User: The target is a cold-shock protein from Massilia: MSAKKAILSRITPDGLGYLVDKRSHEIFHFTFDKIPNYRGESTEQLGLVKGDDVSYESDDDGQVTKVIIPIRSSKKMFAW
The starting antibody Fv is: VH: QVQLVQSGAEVKKPGSSVKVSCKASGYTFTRYYINWVRQAPGQGLEWMGRVYSKDGGTDYAEKFKKRVTITADKSTSTAYMELSSLRSEDTAVYYCARSSRSGFNFLYWGQGTLVTVSS VL: EIVLTQSPDFQSVTPKEKVTITCSANSAIYDVYWYQQKPDQSPKLWVHGSLLPGSGVPSRFSGSGSGTDFTLTINSLEAEDAATYYCHHGETTPPTFGGGTKVEIK

Predicted starting complex, target first:
């Protein structure tokens, strides 16, 4: 099963992330524990920026099970 | 191929009720909400409420909470909106619209159902 | 409840001119979404905030803004763009819409 592509559209102060699927344009949410090797990092420590391209997987109920954030240089410009 | 097909136009008297259907096809019905949004003639869009098709859970706008009932029938992939105690100001086109569990973006809409309330 | 106020209510615009529609929220939100509606049709999700156009939406449409102030821009109006445009937020329940902006060809 191929990973799907999305745009990171929103992160709440309490660590809930939102995606817009690039093909279906549907919105999904995830908690940061869905990021591989998550160890309690903050939004800033993960380098998460509104507008980032991400890959994700979901289960049969459409729930997000895995979010793969891009390897990013320190040049990121967006603020939340 | 996602499709939402609504029941036909209705003419109602004040004080009666109306029940509008929304038949879904082309997707897994139980994974999504069906929302109801109305539009009075020449006016803007007004969200009324939604139902989660899997378990029947609902959220209602406060304005409609005492008069609206929104349901889903998984066996027919059909959602319903019933509005009671109709007034002339309830004259509107009523739309169903699909949304994911995570948002209120409405990519897929029914064709609309005109409900006219006149004495 | 978050109230969205659109401006202007109506614009009559010469083809190829720029159209600017504003949407102001009564408290800060992350973004708005824009719907296009033509007469006797269902609304269509047209612009996903500042991040994505809708499927099949011409590149002349763009969204921008943050906080309480958001803008839909049509950088060169075409005849087919004549419609009513609504901003919309879905951050909290209830989701709400702006009052709409009708755009006509002059």
């Amino acid at each position: 099963m191929s990973a799907k592509k999305a745009i990171l559209s929103r992160i709440t102060p309490d660590g809930l992330g939102y995606l817009v699927d690039k093909r279906s344009h549907e919105i999904f949410h995830f908690t940061f524990d869905k990021i591989p090797n998550y160890r309690g990092e903050s939004t800033e420590q993960l380098g998460l920026v509104k507008g980032d391209d991400v890959s994700y997987e979901s289960d049969d109920d459409g729930q997000v099970t895995k979010v793969i954030i891009p390897i990013r240089s320190s040049k990121k410009m967006f603020a939340w | 191929q996602v499709q939402l097909v609504q029941s036909g136009a209705e003419v109602k008297k004040p004080g009666s009720s109306v029940k509008v259907s929304c038949k879904a096809s082309g997707y897994t019905f139980t994974r999504y909400y069906i929302n109801w949004v109305r539009q009075a003639p020449g006016q803007g869009l007004e969200w009324m409420g939604r139902v989660y098709s899997k378990d029947g859970g609902t959220d209602y706008a406060e304005k409609f909470k005492k008069r609206v009932t929104i349901t889903a029938d998984k066996s027919t992939s059909t959602a319903y909106m019933e509005l009671s105690s109709l007034r002339s100001e309830d004259t509107a086109v009523y739309y169903c619209a699909r949304s994911s569990r995570s948002g209120f973006n409405f990519l897929y809409w029914g064709q609309g159902t005109l409900v006219t309330v006149s004495s | 409840e978050i109230v969205l106020t659109q401006s202007p209510d109506f614009q009559s615009v010469t083809p190829k001119e720029k159209v600017t529609i504003t949407c102001s929220a009564n408290s800060a939100i992350y973004d708005v979404y824009w719907y296009q509606q033509k007469p006797d049709q269902s609304p269509k999700l047209w612009v996903h905030g500042s991040l994505l156009p809708g499927s099949g939406v011409p590149s002349r449409f763009s969204g921008s803004g943050s906080g309480t102030d958001f803008t839909l821009t049509i950088n060169s109006l075409e005849a087919e763009d004549a419609a009513t445009y609504y901003c919309h937020h879905g951050e909290t329940t209830p989701p709400t819409f702006g009052g709409g902006t009708k755009v006509e060809i002059k």
Where do they meet?

Model: All structures and binding effects here are computed predictions, not laboratory measurements. Numbering is sequential along the heavy chain (HC), light chain (LC) and target. HC CDR-H3 lies along target His25 to His29, while CDR-H1 and CDR-H2 reach target Asp60 and Asp61. The LC meets target Ile7, Ser9 to Ile11, His25, Ile27 and Lys50. Each step is compared with the reference, the best design so far.

User: Categorise HC p.Ser100Thr, p.Asn105Leu and p.Tyr108Ser together: affinity-enhancing, reducing or neutral?

Model: Strongly affinity-reducing, by prediction. In CDR-H3, Ser100 and Asn105 hydrogen-bond to the backbone of target Ile27 and His25 respectively, while Tyr108 grazes target Glu26. The variant has no reliable pose, and no single substitution can be blamed.

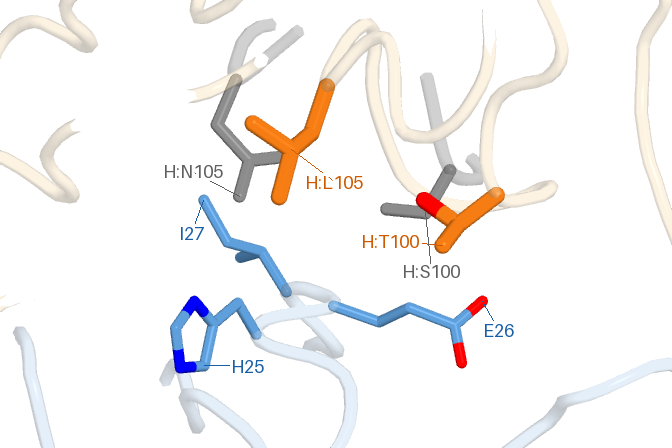
HC p.Asn105Leu and p.Ser100Thr near target His25, Glu26 and Ile27, with old side chains gray, new ones orange and target residues blue. Each close-up shows one of several predicted models, with close polar atoms joined by dashes; the text counts only contacts that most of the models share.

User: Will the target be bound less tightly after LC p.Leu51Glu?

Model: Yes, much less tightly, the model predicts. This CDR-L2 leucine rests against target Ile7, Ser9 and Lys50, and the variant finds no convincing placement. Despite the nearby lysine, a carboxylate probably suits this partly nonpolar spot poorly.

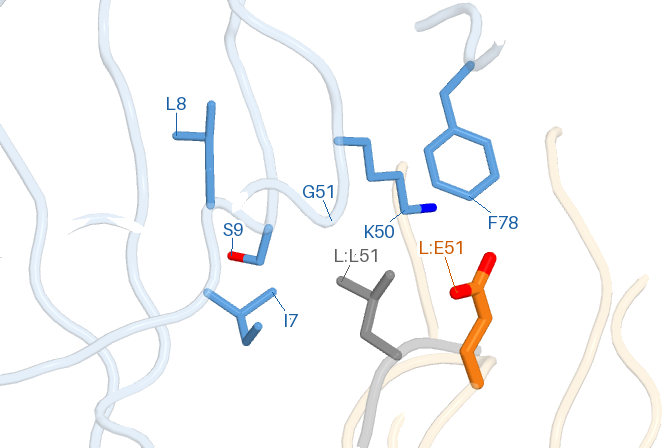
LC p.Leu51Glu overlaid on the reference pose, near target Ile7, Ser9 and Lys50.

User: What's the binding verdict on HC p.Ser102Ala?

Model: Indifferent: no real predicted change. Ser102 in CDR-H3 touches target Ile27, Phe28 and His29, hydrogen-bonding to His29's backbone and side chain. Alanine loses those bonds but keeps the packing and adds target Tyr18, while LC His48 gains target Val20. These changes may offset each other. Serine stays.

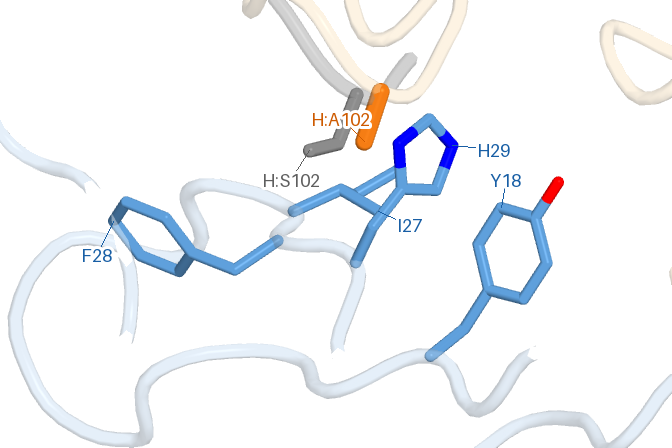
HC p.Ser102Ala beside target Tyr18, Ile27, Phe28 and His29.

User: Is binding preserved, improved or reduced following HC p.Gly103Ile and p.Asn105His with LC p.Tyr30Ser?

Model: Greatly reduced in the prediction, with no dependable pose. HC Gly103 has no steady contact to lose, but Asn105 engages target His25 and Ile27, and Tyr30 in CDR-L1 lies against target Arg10 and hydrogen-bonds to Ile11's backbone. Losing that ring could matter, though it is not tested alone.

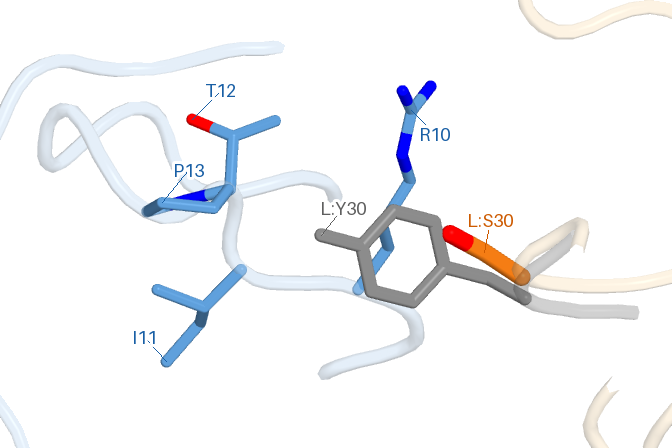
LC p.Tyr30Ser overlaid on the reference pose, near target Arg10 to Pro13.

User: Tag HC p.Ser100Thr and p.Ser102Pro with LC p.Gly54Leu: better, worse or tie?

Model: Worse, as modelled, and the placement is uncertain. Both serines hydrogen-bond to the target strand carrying Ile27 and His29, whereas Gly54 in CDR-L2 only brushes target His25. Proline lacks both a hydroxyl and a backbone NH, which might disrupt that pairing.

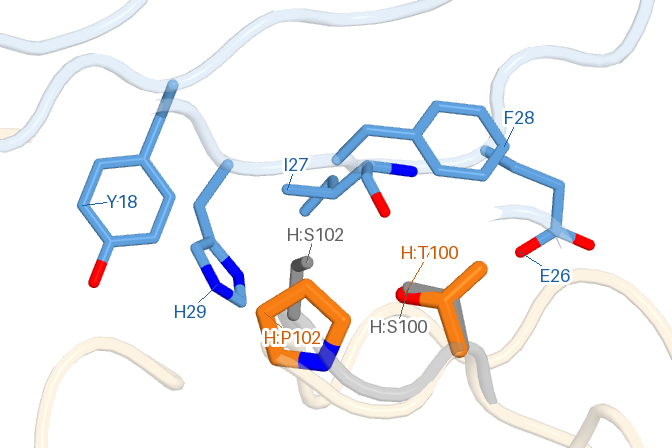
HC p.Ser102Pro and p.Ser100Thr overlaid on the reference pose, along target Glu26 to His29.

User: How would you categorise HC p.Ser102Thr with LC p.Leu51Asp and p.Gly54Thr?

Model: As sharply affinity-reducing in the model, with no trustworthy pose. Threonine keeps a hydroxyl but adds a branch where Ser102 meets target His29. Aspartate puts an acid where Leu51 meets target Ile7, echoing the glutamate result, but the effects cannot be separated.

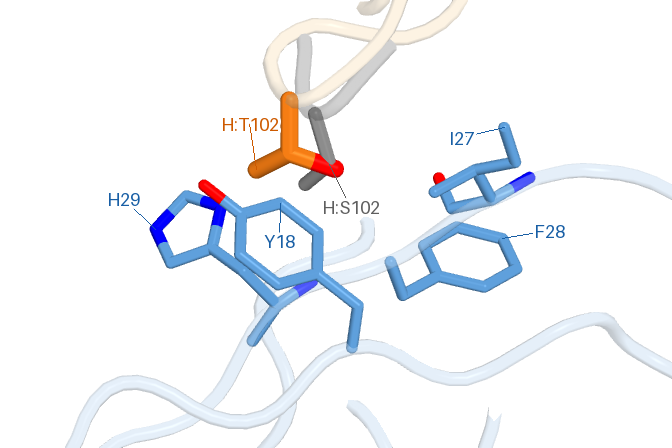
HC p.Ser102Thr overlaid on the reference pose, near target Tyr18 and Ile27 to His29.

User: Is the target held less tightly after HC p.Gly103Gln with LC p.Gly54Ala and p.Glu91Pro?

Model: Yes, far less tightly, by prediction. The glycines make little or no contact, while Glu91 in CDR-L3 sits against target Arg10. Proline removes an acid beside that arginine and restricts the loop. Either might contribute, but the variant's pose is too uncertain to tell.

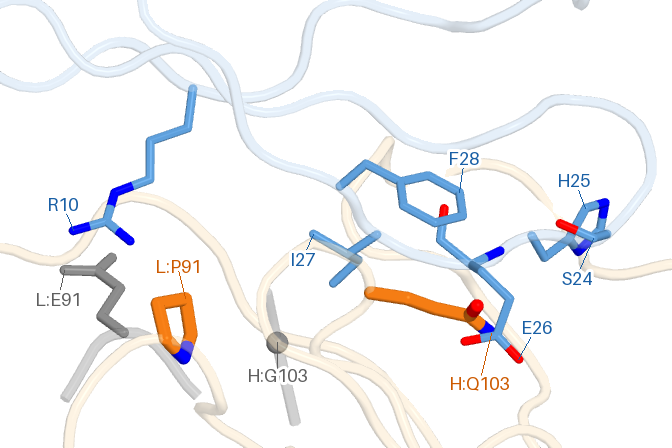
HC p.Gly103Gln and LC p.Glu91Pro overlaid on the reference pose, near target Arg10 and Ser24 to Phe28.

User: What's the verdict on HC p.Ser100Thr, p.Gly103Glu and p.Asn105Leu?

Model: Favorable: stronger predicted binding, and this becomes the reference. Thr100 keeps the bond to target Ile27's backbone and adds packing on Glu26 and Phe28. Glu103 forms a salt bridge with target Arg10 and touches Ile27. Leu105 gives up the bond to target His25 but stays against Ile27. Meanwhile, LC Tyr30 loses its hydrogen bonds to target Ile11 and Lys50, and LC Leu51 leaves target Ile7.

Thr100 and Leu105 also appear in the first step, so their setting matters. The salt bridge is a plausible benefit, but that comparison also differs at HC 108 and does not isolate it.

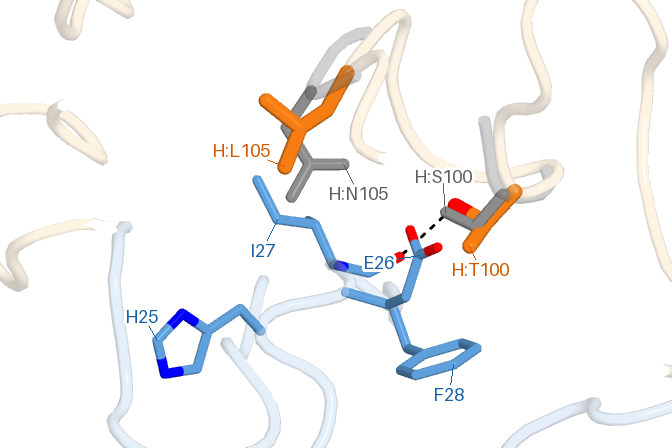
HC p.Ser100Thr and p.Asn105Leu along target His25 to Phe28.

User: On this reference, does HC p.Ser102Ala preserve, improve or reduce binding?

Model: It reduces predicted binding. Alanine again trades the hydrogen bonds to target His29 for contact with Tyr18. The earlier tie came with an extra LC contact, absent as a gain here, though that need not explain the difference.

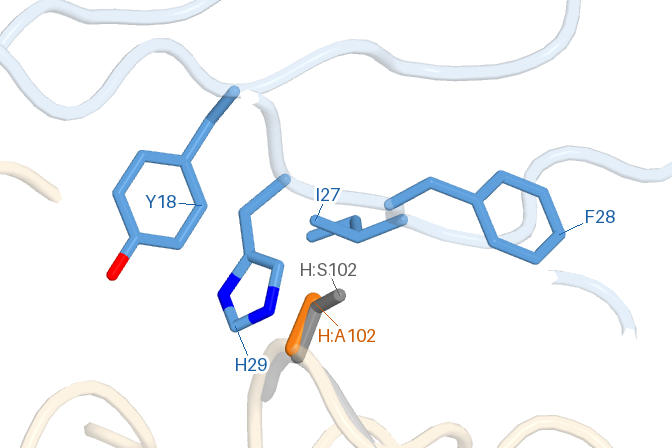
HC p.Ser102Ala with target Tyr18 and Ile27 to His29.

User: Better, worse or tie for LC p.Leu52Lys, p.Gly54Ala and p.Ser55Leu?

Model: Worse, as computed. In CDR-L2, Leu52 touches target Ile7, whereas lysine finds no stable partner. Ala54 still only skims target His25, while Leu55 gains packing and a backbone hydrogen bond there. Elsewhere, LC Tyr30 reaches target Pro13 and LC Ser50 bonds to target Lys50, but HC Ser102 loses target Ile27. The lost nonpolar contacts may outweigh the gains.

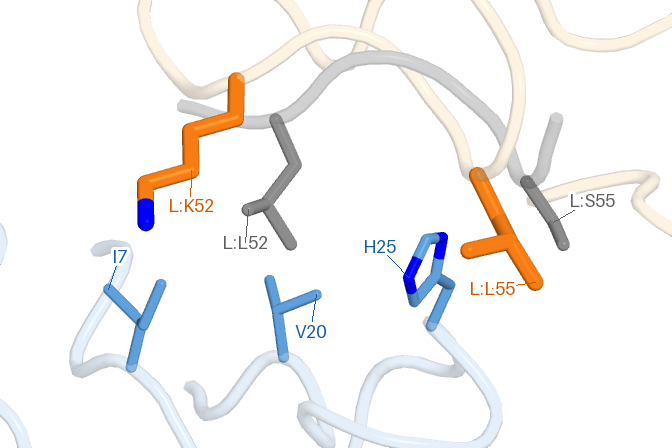
LC p.Leu52Lys and p.Ser55Leu near target Ile7, Val20 and His25.

User: Which category fits HC p.Arg31Asn?

Model: Affinity-enhancing, by prediction, so it joins the reference. In CDR-H1, both side chains hydrogen-bond to target Asp60's backbone and touch Asp61, and asparagine loses the packing on Asp60. The contacts do not explain the gain, but arginine forms no salt bridge here despite the neighboring acids.

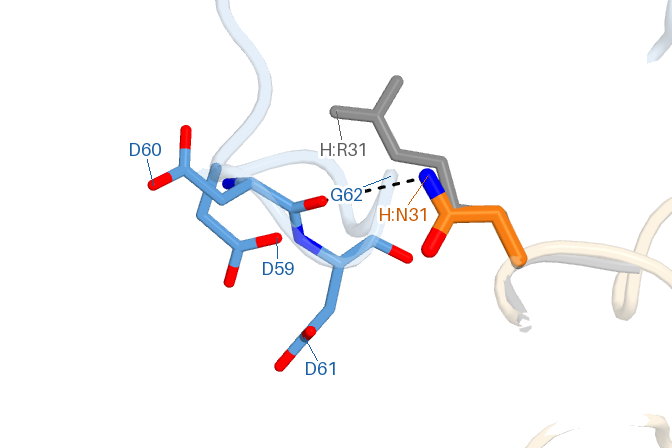
HC p.Arg31Asn beside target Asp59 to Gly62.

User: Will binding be looser after HC p.Tyr32Asp, p.Ser102Thr and p.Tyr108Met?

Model: Yes, much looser in the model, with no credible pose. Both tyrosines lie at the edge of target Glu26, which Asp32 might repel. Thr102 might crowd the strand around target His29. Neither idea is tested separately.

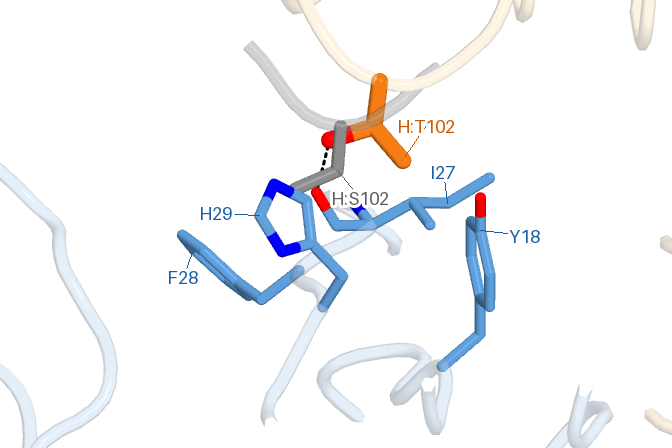
HC p.Ser102Thr near target Tyr18, Ile27, Phe28 and His29.

User: With HC Asn31 in place, what's the verdict on HC p.Ser102Ala?

Model: Unfavorable: weaker predicted binding. The bonds to target His29 vanish, Tyr18 contact appears, and LC Tyr30 loses target Thr12. The hydroxyl seems useful in the designs carrying HC Thr100, Glu103 and Leu105, though dispensable at the start.

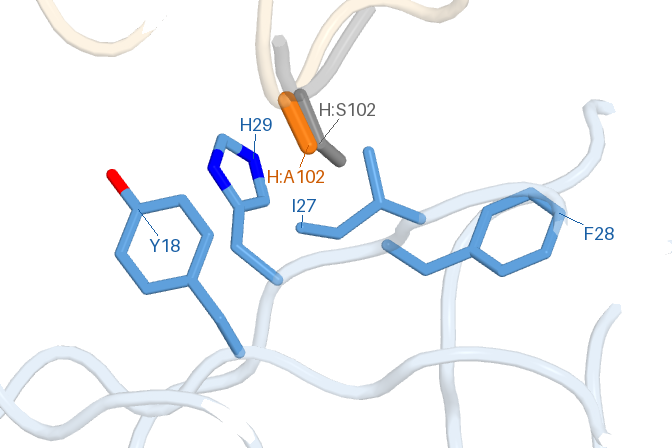
HC p.Ser102Ala against target Tyr18 and Ile27 to His29.

User: Is binding preserved, improved or reduced with HC p.Lys54Ser, p.Arg101Leu and p.Leu105Pro?

Model: Severely reduced, the prediction says, and no pose is secure. Lys54 in CDR-H2 forms a salt bridge with target Asp61. Arg101 in CDR-H3 bonds to Asp61's backbone and touches target Gln63, and Leu105 covers target Ile27. Removing both basic groups by the acidic loop may hurt, as may a proline within CDR-H3.

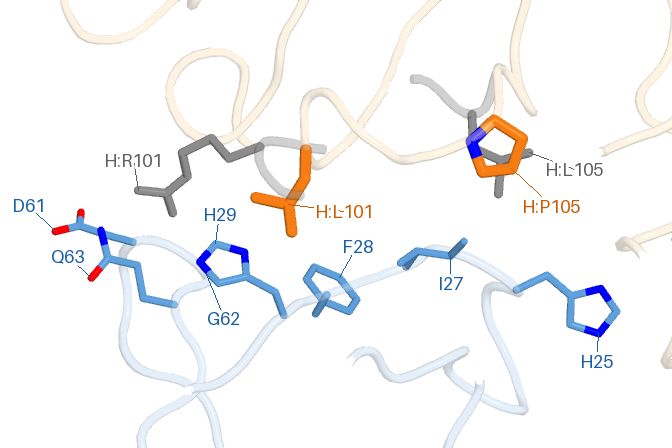
HC p.Arg101Leu and p.Leu105Pro overlaid on the reference pose, near target Ile27, His29, Asp61 and Gln63.

User: How would you tag HC p.Arg101Ile alone?

Model: Worse, by prediction. Isoleucine touches target His29 but gives up the Asp61 hydrogen bond and Gln63 contact. A long polar side chain appears better suited to reaching that loop.

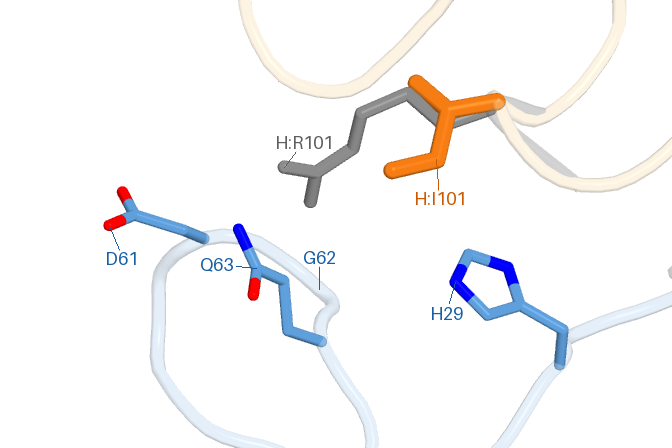
HC p.Arg101Ile near target His29 and Asp61 to Gln63.

User: How do you categorise HC p.Tyr108Trp with LC p.Leu51Ile and p.Pro53Leu?

Model: Affinity-enhancing, as modelled, and all are kept. Ile51 retains target Ser9 and Lys50 and restores contact with Ile7. Trp108 and Leu53, like their predecessors, only graze target Glu26 and His25 respectively. Better nonpolar fit at LC 51 is plausible, but the credit belongs to the group.

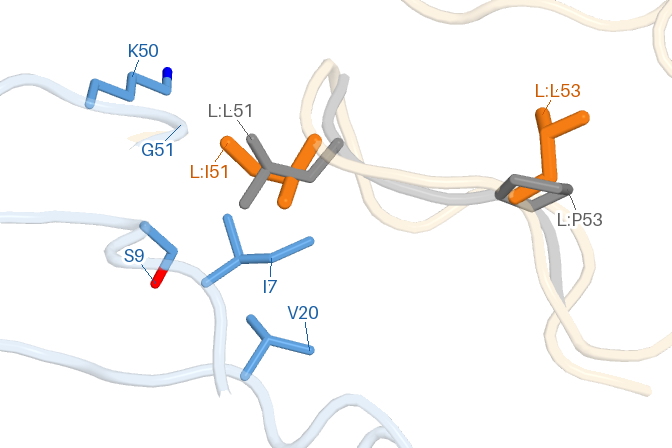
LC p.Leu51Ile and p.Pro53Leu near target Ile7, Ser9, Val20 and Lys50.

User: Which design is best overall, and what does this target want?

Model: That last reference is best: VH: QVQLVQSGAEVKKPGSSVKVSCKASGYTFTNYYINWVRQAPGQGLEWMGRVYSKDGGTDYAEKFKKRVTITADKSTSTAYMELSSLRSEDTAVYYCARSTRSEFLFLWWGQGTLVTVSS VL: EIVLTQSPDFQSVTPKEKVTITCSANSAIYDVYWYQQKPDQSPKLWVHGSILLGSGVPSRFSGSGSGTDFTLTINSLEAEDAATYYCHHGETTPPTFGGGTKVEIK

It carries HC p.Arg31Asn, p.Ser100Thr, p.Gly103Glu, p.Asn105Leu and p.Tyr108Trp, plus LC p.Leu51Ile and p.Pro53Leu. Its predicted binding is far better than the start's, with moderate confidence in the interface.

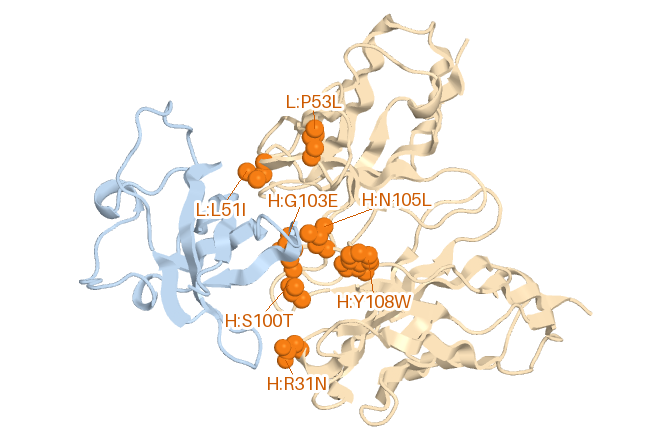
The whole final complex, with the target pale blue, the binder pale orange and side chains that differ from the start as orange spheres.

Along target His25 to His29, the predictions favor small hydrogen-bonding residues, HC Thr100 and Ser102, flanked by nonpolar packing from HC Leu105, HC Leu107 and LC Tyr33. They favor complementary charges around that strand: HC Glu103 and LC Glu91 for target Arg10, LC Asp31 for target Lys50, HC Arg98 for target Glu26 and HC Lys54 for target Asp61. By the target's acidic loop, asparagine beats arginine at HC 31, while arginine beats isoleucine at HC 101, although its contacts do not persist in the final model. Nonpolar residues at LC 51 and 52 suit target Ile7 and Val20.

The predictions disfavor an acid at LC 51 and, in the improved designs, alanine at HC 102. Prolines introduced into CDR-H3 or CDR-L3, threonine at HC 102 and replacements of LC Gly54 appear only in losing combinations, so the evidence against each is weaker.